Target, a conserved domain protein: MKVVVKLFGGIKSEKDFPRNEEKDLIVETEKPLTIYELIDFLSLNKKPFIVVLNGVILTNLSIQIKDGDEISLFPPIAGG

Starting binder, a nanobody of 120 residues: QLQLVESGGGLVQPGGSLRLSCEASGFTFSLYDMAWYRQAPGKQRELVAFISFDDDTLYADSVKGRFTISRDNAKNTVYLQMNSLRPEDTAIYYCAKISQSSGGRTTLYWGKGTPVTVSS

Modelled complex:
């Protein structure tokens, strides 16, 4: 399973991942993950994010990602 | 009282342009991500463009290169510049404020919408 992850607002993963030409993270796993599990796999800690999956802003992060998905992560609120 | 008021919609010929505005009140506008959605008759409401509080943007594939979202925090306003309009862009356009509940669930607050008709 292979997905593309776009990080916005200065969000950075401390793990090294391959990147495409646009600098998006390429994430490969053996098993399907939920959005919750993907965020944990990226070591992005338990901060809340605004998550966009294939152009849809998610209100439920228990959704399983699938091969070819595009995920964008944004900070939920400025400051703080 | 949270309020989102869209304006700028109307009737336009194919290939024309419109600029939509959404004036926000009742919250600290500069802290929140905003979006434009649209809903055509008989279809589900779909994301058109997203802008983060710090001006990162994301567009639906169907509008990339034609539409531009922007924001003016001093005026509490988000804009959608729509160029090269097509009949398929005919819809009611909704402004949305994006926030999270205390449980971390993303919620959207909608304006009343502004209609856009693209017809020859």
């Amino acid at each position: 399973m292979k997905v593309v992850v776009k990080l916005f607002g200065g969000i950075k993963s401390e793990k090294d991942f391959p990147r495409n030409e646009e600098k998006d993270l390429i994430v490969e796993t053996e098993k399907p993950l939920t959005i919750y599990e993907l965020i944990d796999f990226l070591s992005l800690n338990k901060k809340p994010f605004i998550v966009v999956l294939n152009g849809v802003i998610l209100t439920n992060l228990s959704i399983q990602i699938k091969d070819g998905d595009e995920i964008s992560l944004f900070p939920p609120i400025a400051g703080g | 009282q949270l309020q989102l008021v869209e304006s700028g919609g109307g009737l336009v010929q194919p290939g024309g342009s419109l600029r939509l505005s959404c004036e926000a009140s009742g919250f600290t506008f500069s802290l929140y991500d905003m979006a434009w959605y649209r809903q055509a008759p008989g279809k589900q409401r779909e994301l058109v463009a997203f802008i983060s509080f710090d001006d990162d943007t994301l567009y639906a594939d169907s509008v990339k290169g034609r539409f531009t979202i922007s924001r003016d925090n001093a005026k509490n306003t988000v804009y959608l510049q729509m160029n090269s309009l097509r009949p398929e862009d005919t819809a009611i356009y909704y402004c949305a404020k994006i926030s999270q509940s205390s449980g971390g669930r993303t919620t959207l607050y909608w304006g009343k919408g502004t209609p856009v008709t693209v017809s020859s």

The site on the target is largely hydrophobic. Its strands supply I50, V52 and F74, and its loops add F8, I57, T59 and the run of P75, P76 and I77, along with backbone groups available for hydrogen bonds. The starting nanobody meets this surface with its three binding loops, CDR1, CDR2 and CDR3, and with framework residues Y37 and L47. Numbering runs sequentially along each chain and follows no antibody scheme.

The structures and every effect on binding are computational calls, not measurements. Each candidate carries one or more swaps in the binder and is compared with the reference, the best design so far.

Q: Could D33Y in CDR1, with I98V and T106V in CDR3, cost the binder some of its grip on the target?

A: No, the predicted grip tightens greatly, and this candidate becomes the reference. Where D33 only grazes the target, Y33 lies against I50, F74 and I77 and hydrogen bonds to the backbone of P75. An aromatic ring plausibly suits this greasy patch better than a charge does. V98 trades the target's I50 and I57 for I77, V106 stays against T59, and the binder's Q100 gains hydrogen bonds to the backbone of P48 and I77. The swaps arrive together, so none can claim the gain alone.

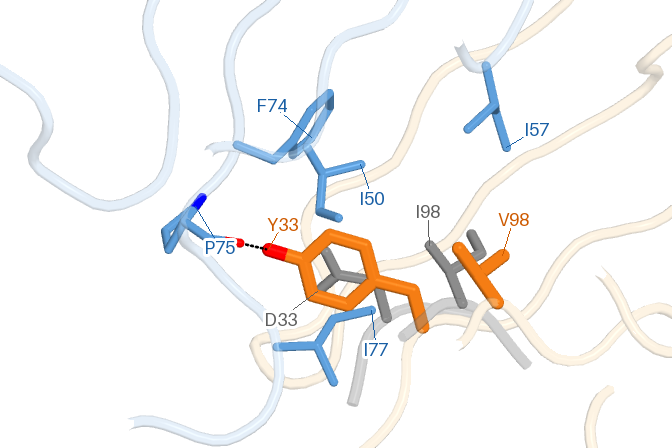
D33Y and I98V beside target I50, I57, F74, P75 and I77, with old side chains gray, new ones orange and target residues blue. The close-ups each come from a single predicted structure, whose polar contacts are dashed; some don't hold up in repeat predictions, and the text doesn't count them.

Q: Does the Y33L candidate gain or lose affinity compared with the reference?

A: It loses a great deal of predicted affinity, so Y33 stays. Leucine still touches the target's I50 and F74, but gives up I77 and the hydrogen bond to P75. Hydrophobicity alone seems insufficient here, and tyrosine's reach and hydroxyl probably matter.

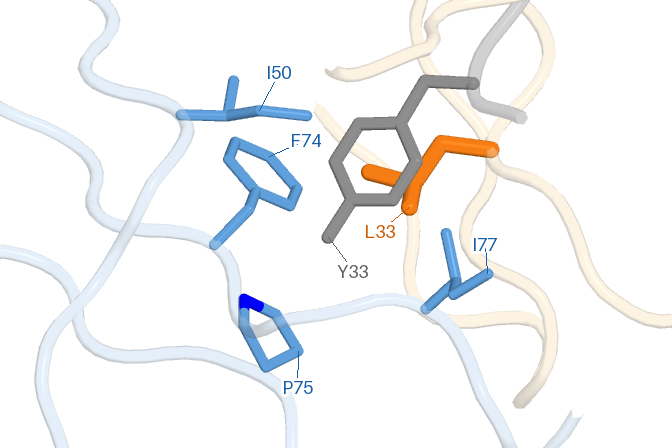
Y33L with target I50, F74, P75 and I77.

Q: If Y32M were made in CDR1, would the binder lose grip?

A: No, its modelled grip stays about the same, and the reference keeps Y32. Methionine rests on the target's I77 as tyrosine does, suggesting that this contact needs no ring. The binder's D56 loses its hydrogen bond to G9 and its V98 leaves I77, at no evident net cost.

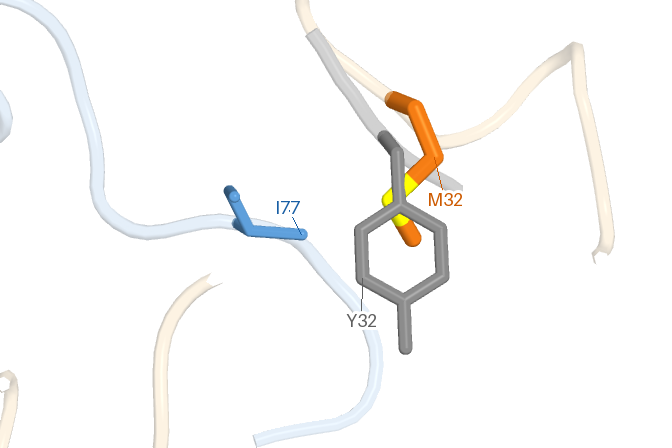
Y32M next to target I77.

Q: Could F50L, in CDR2, weaken the binder's hold?

A: No, the computed hold becomes much firmer, and F50L joins the reference. Both side chains contact the target's I57 and F74, so the contacts do not explain the gain. Perhaps the smaller leucine fits more comfortably against them.

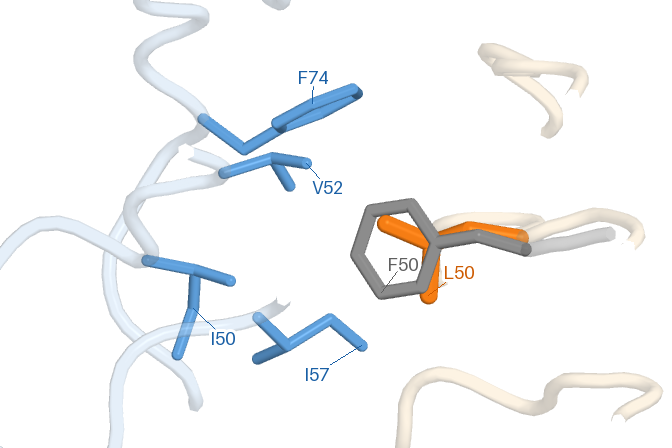
F50L among target I50, V52, I57 and F74.

Q: Is affinity gained or lost with L50F and F53Y in CDR2, plus R105Q in CDR3?

A: Predicted affinity is lost, and the reference stands. Y53 and Q105 replace glancing contacts with hydrogen bonds to the target backbone, at P76 and T59 respectively. Yet L50F undoes the previous improvement, and that probably outweighs anything the new bonds offer.

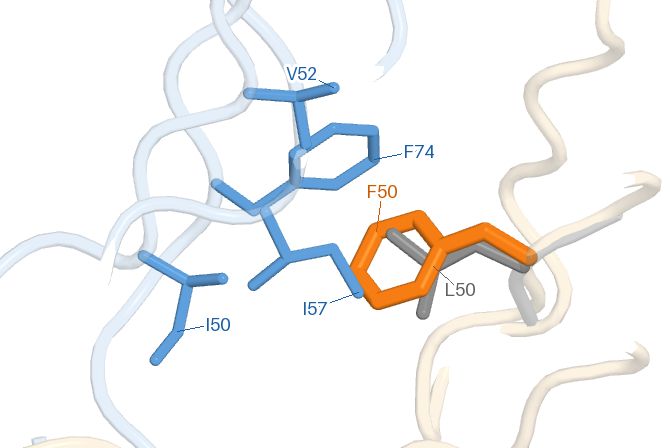
L50F among target I50, V52, I57 and F74.

Q: If the V106N candidate were made, would it lose grip on the target?

A: Yes, its grip is predicted to loosen sharply, so V106 remains. Valine sits against the target's T59, whereas asparagine shifts to I50 and hydrogen bonds to the backbone of L58. The binder's V98 also leaves I77. An amide must shed water to enter a hydrophobic surface, and the new bond may not repay that cost.

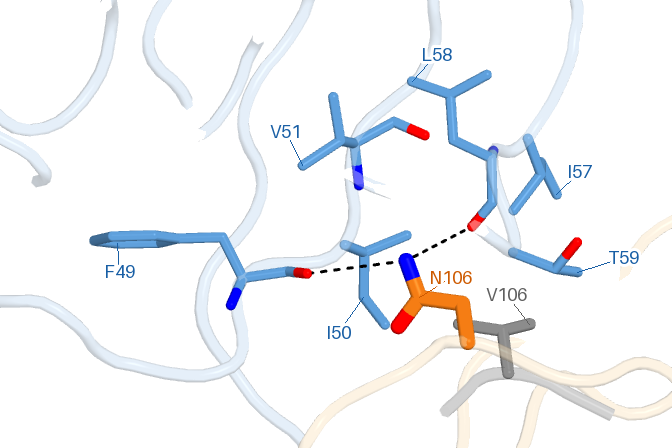
V106N near target I50, I57, L58 and T59.

Q: Could V106T, a return to the starting residue, cost some grip?

A: Yes, the modelled grip loosens, and valine is kept. Threonine has nearly valine's shape, with a hydroxyl in place of a methyl. It contacts the target's I50 instead of T59, and the binder's V98 again parts from I77. Together with asparagine, this suggests that position 106 prefers a nonpolar side chain, and that T106V contributes to the first candidate's gain.

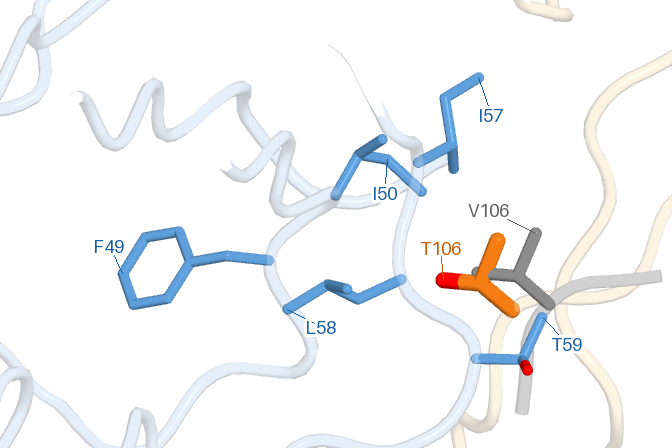
V106T near target I50, I57, L58 and T59.

Q: Does L108P, in CDR3, raise or lower affinity relative to the reference?

A: It lowers computed affinity greatly and is dropped. Neither residue makes lasting contact with the target, and the only new contact is between the binder's V106 and the target's I57, so the contacts leave the loss unexplained. Proline restricts the backbone and lacks an amide hydrogen, which may disturb the shape of CDR3.

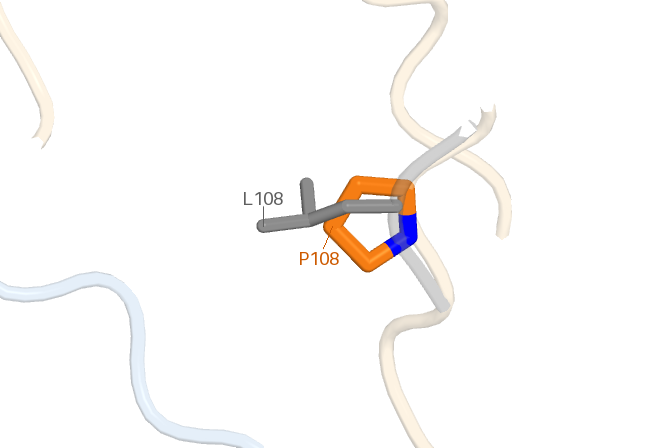
L108P, with no target residue close enough to be drawn.

Q: If F53Y were made by itself, would the binder lose grip?

A: No, the expected grip is about unchanged, and F53 stays. Phenylalanine only brushes the target's P75, P76 and I77, while tyrosine hydrogen bonds to the backbone of P76. That bond may simply replace one to water, leaving little net benefit.

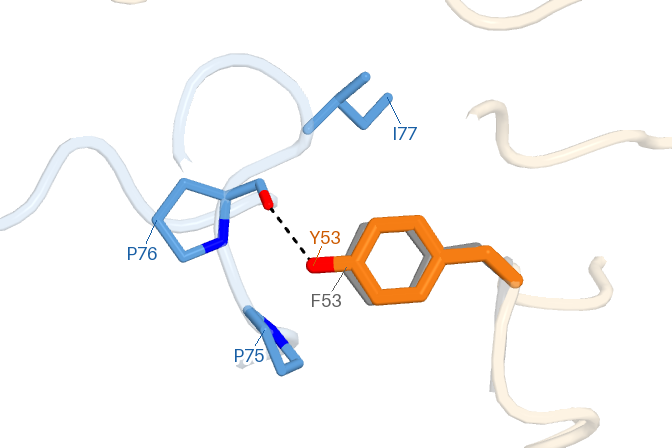
F53Y beside target P75, P76 and I77.

Q: Could L58R in CDR2, with S99M and Q100W in CDR3, cost the binder some of its hold?

A: Yes, the predicted hold is far weaker, and the reference is unchanged. This candidate cannot be placed reliably on the target, so only the old contacts offer clues. In the reference, the binder's L58 lies against V52 and F74, its S99 skims I77, and its Q100 bonds to the backbone of P48 and I77. A charge at 58 or a bulky ring at 100 could upset this arrangement, but the effects cannot be separated.

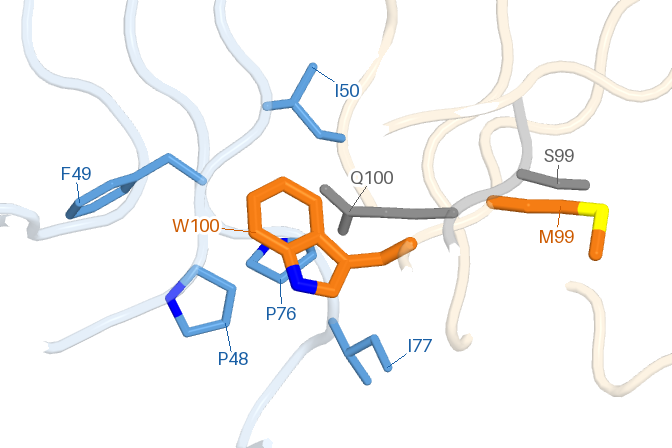
Q100W and S99M with target P48, F49, I50, P76 and I77.

Q: Does a candidate with S52Y in CDR2, plus S99G and Q100W, gain or lose affinity?

A: It loses heavily in predicted affinity and is set aside. Again, no trustworthy binding arrangement emerges. The binder's small S52 lightly touches the target's F74, so tyrosine may crowd that spot, while glycine may make CDR3 too flexible. Q100W is shared with the previous candidate, which raises suspicion without proving it the cause.

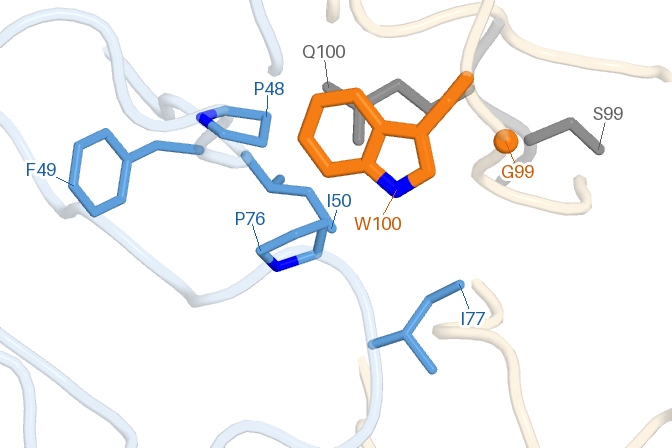
Q100W and S99G with target P48, F49, I50, P76 and I77.

Q: If S52E, F53N and L58R were all made in CDR2, would the grip suffer?

A: Yes, the computed grip loosens greatly, and none is carried forward. The candidate's position on the target is uncertain, even with Q100 intact. The swaps put charged or polar groups where the reference faces the target's V52, F74 and neighbouring prolines, probably a poor match for those nonpolar side chains.

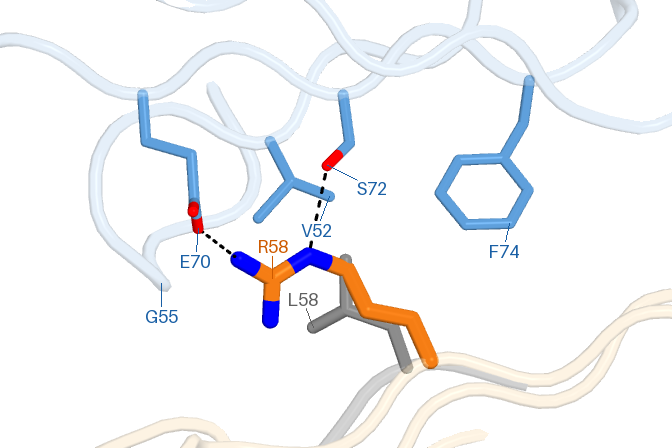
The binder's L58R with target V52, G55, E70, S72 and F74.

Q: Could Y33M and V106N, together with T57R in CDR2, cost the binder grip?

A: Yes, the modelled grip is much looser, and the reference holds. Like leucine, M33 keeps the target's I50 and F74 but loses I77 and the bond to P75. N106 again bonds to the backbone of the target's L58, and R57 gives up threonine's faint contact with F8. The binder's Q100 also loses its bond to P48. V106N is costly even alone, so the share of the other swaps is unclear.

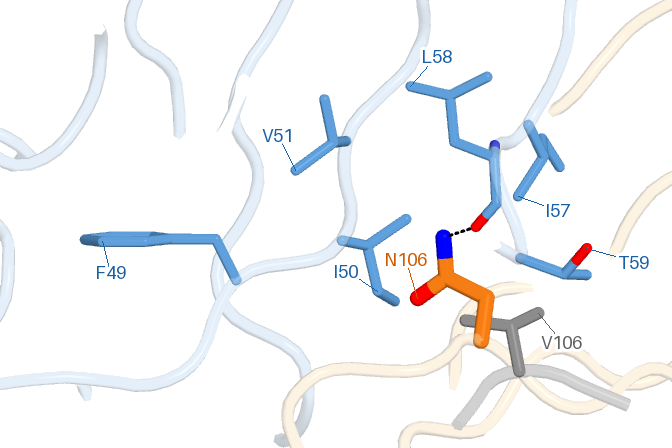
V106N beside target I50, I57, L58 and T59.

Q: Is affinity gained or lost when L50F and V106T are combined with T107S in CDR3?

A: Much predicted affinity is lost, and the swaps are discarded. F50 retains the target's I57 and F74, T106 moves from T59 to I50, and position 107 has no stable contact before or after. Both reversions are unfavourable in single comparisons, so they could account for the drop without T107S.

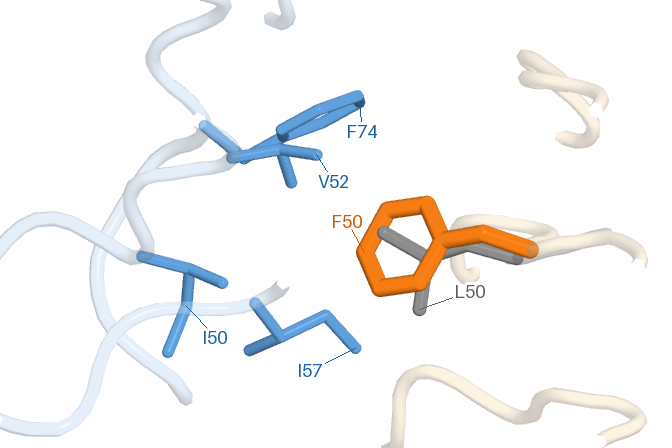
L50F beside target I50, V52, I57 and F74.

Q: If Y33F, F53M and Q100L were made, one in each binding loop, would the binder lose grip?

A: Yes, its grip is expected to loosen greatly, so the reference remains. F33 keeps tyrosine's packing partners but lacks the bond to the target's P75, and M53 settles against I77. L100 contacts the target's P48, F49, I50 and P76, but its side chain cannot form glutamine's hydrogen bonds. With nonpolar contact still plentiful, the missing bonds are a likely cause, though no swap is isolated.

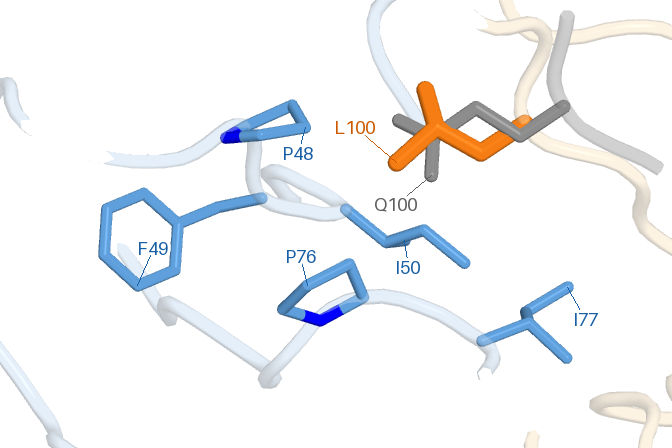
Q100L with target P48, F49, I50, P76 and I77.

Q: Could S52F, Q100Y and R105S weaken the hold on the target?

A: Yes, the predicted hold weakens severely, and the candidate is not kept. Its placement is too uncertain for new contacts to be read. In the reference, S52 and R105 only graze the target's F74 and T59, while Q100 is closely engaged. Losing glutamine's bonds or adding bulky rings could each be responsible.

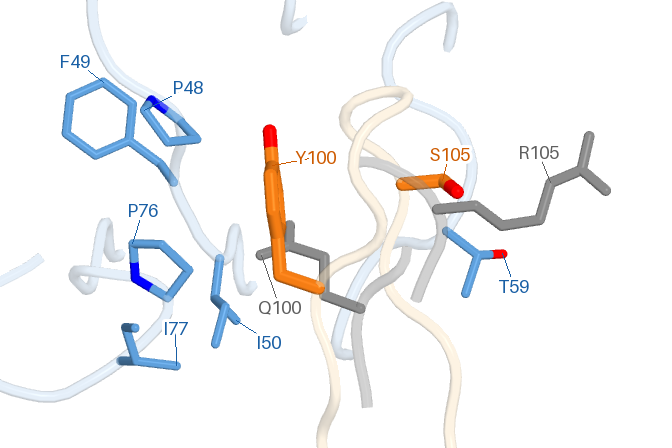
Q100Y and R105S with target P48, I50, T59, P76 and I77.

The best design overall is the fourth candidate, which carries D33Y, F50L, I98V and T106V. It is predicted to bind far better than the starting nanobody, and its interface is modelled with confidence.

Final sequence: QLQLVESGGGLVQPGGSLRLSCEASGFTFSLYYMAWYRQAPGKQRELVALISFDDDTLYADSVKGRFTISRDNAKNTVYLQMNSLRPEDTAIYYCAKVSQSSGGRVTLYWGKGTPVTVSS

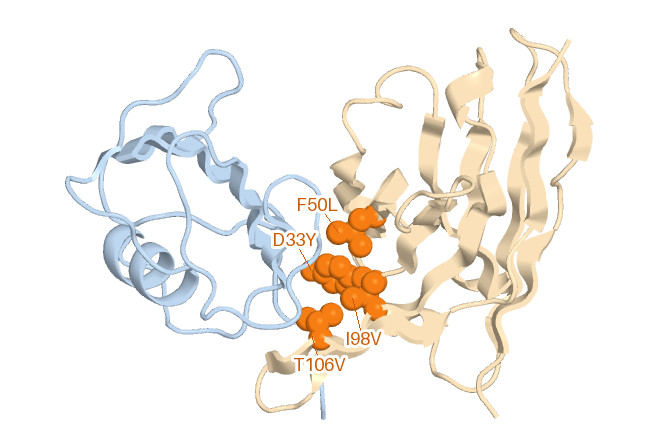
The whole final complex, with the target pale blue, the binder pale orange and the side chains that differ from the start as orange spheres.

For this target, the predictions favor well-fitted hydrophobic contact combined with particular hydrogen bonds to its backbone. At binder position 33 they favor tyrosine, which spans the target's I50, F74 and I77 and bonds to P75. At 50 they prefer leucine to phenylalanine against I57 and F74, and at 106 they prefer nonpolar valine, against T59, to threonine or asparagine. Glutamine at 100, bonded to P48 and I77, and leucine at 58, against V52 and F74, also look worth keeping, although they are only ever replaced alongside other swaps.

Binder position 32 tolerates methionine and 53 tolerates tyrosine, where an extra hydrogen bond brings no predicted gain. The predictions disfavor proline at 108, and combinations that put bulky rings at 52 or 100 or charges at 52 or 58, where CDR2 faces the target's hydrophobic strands.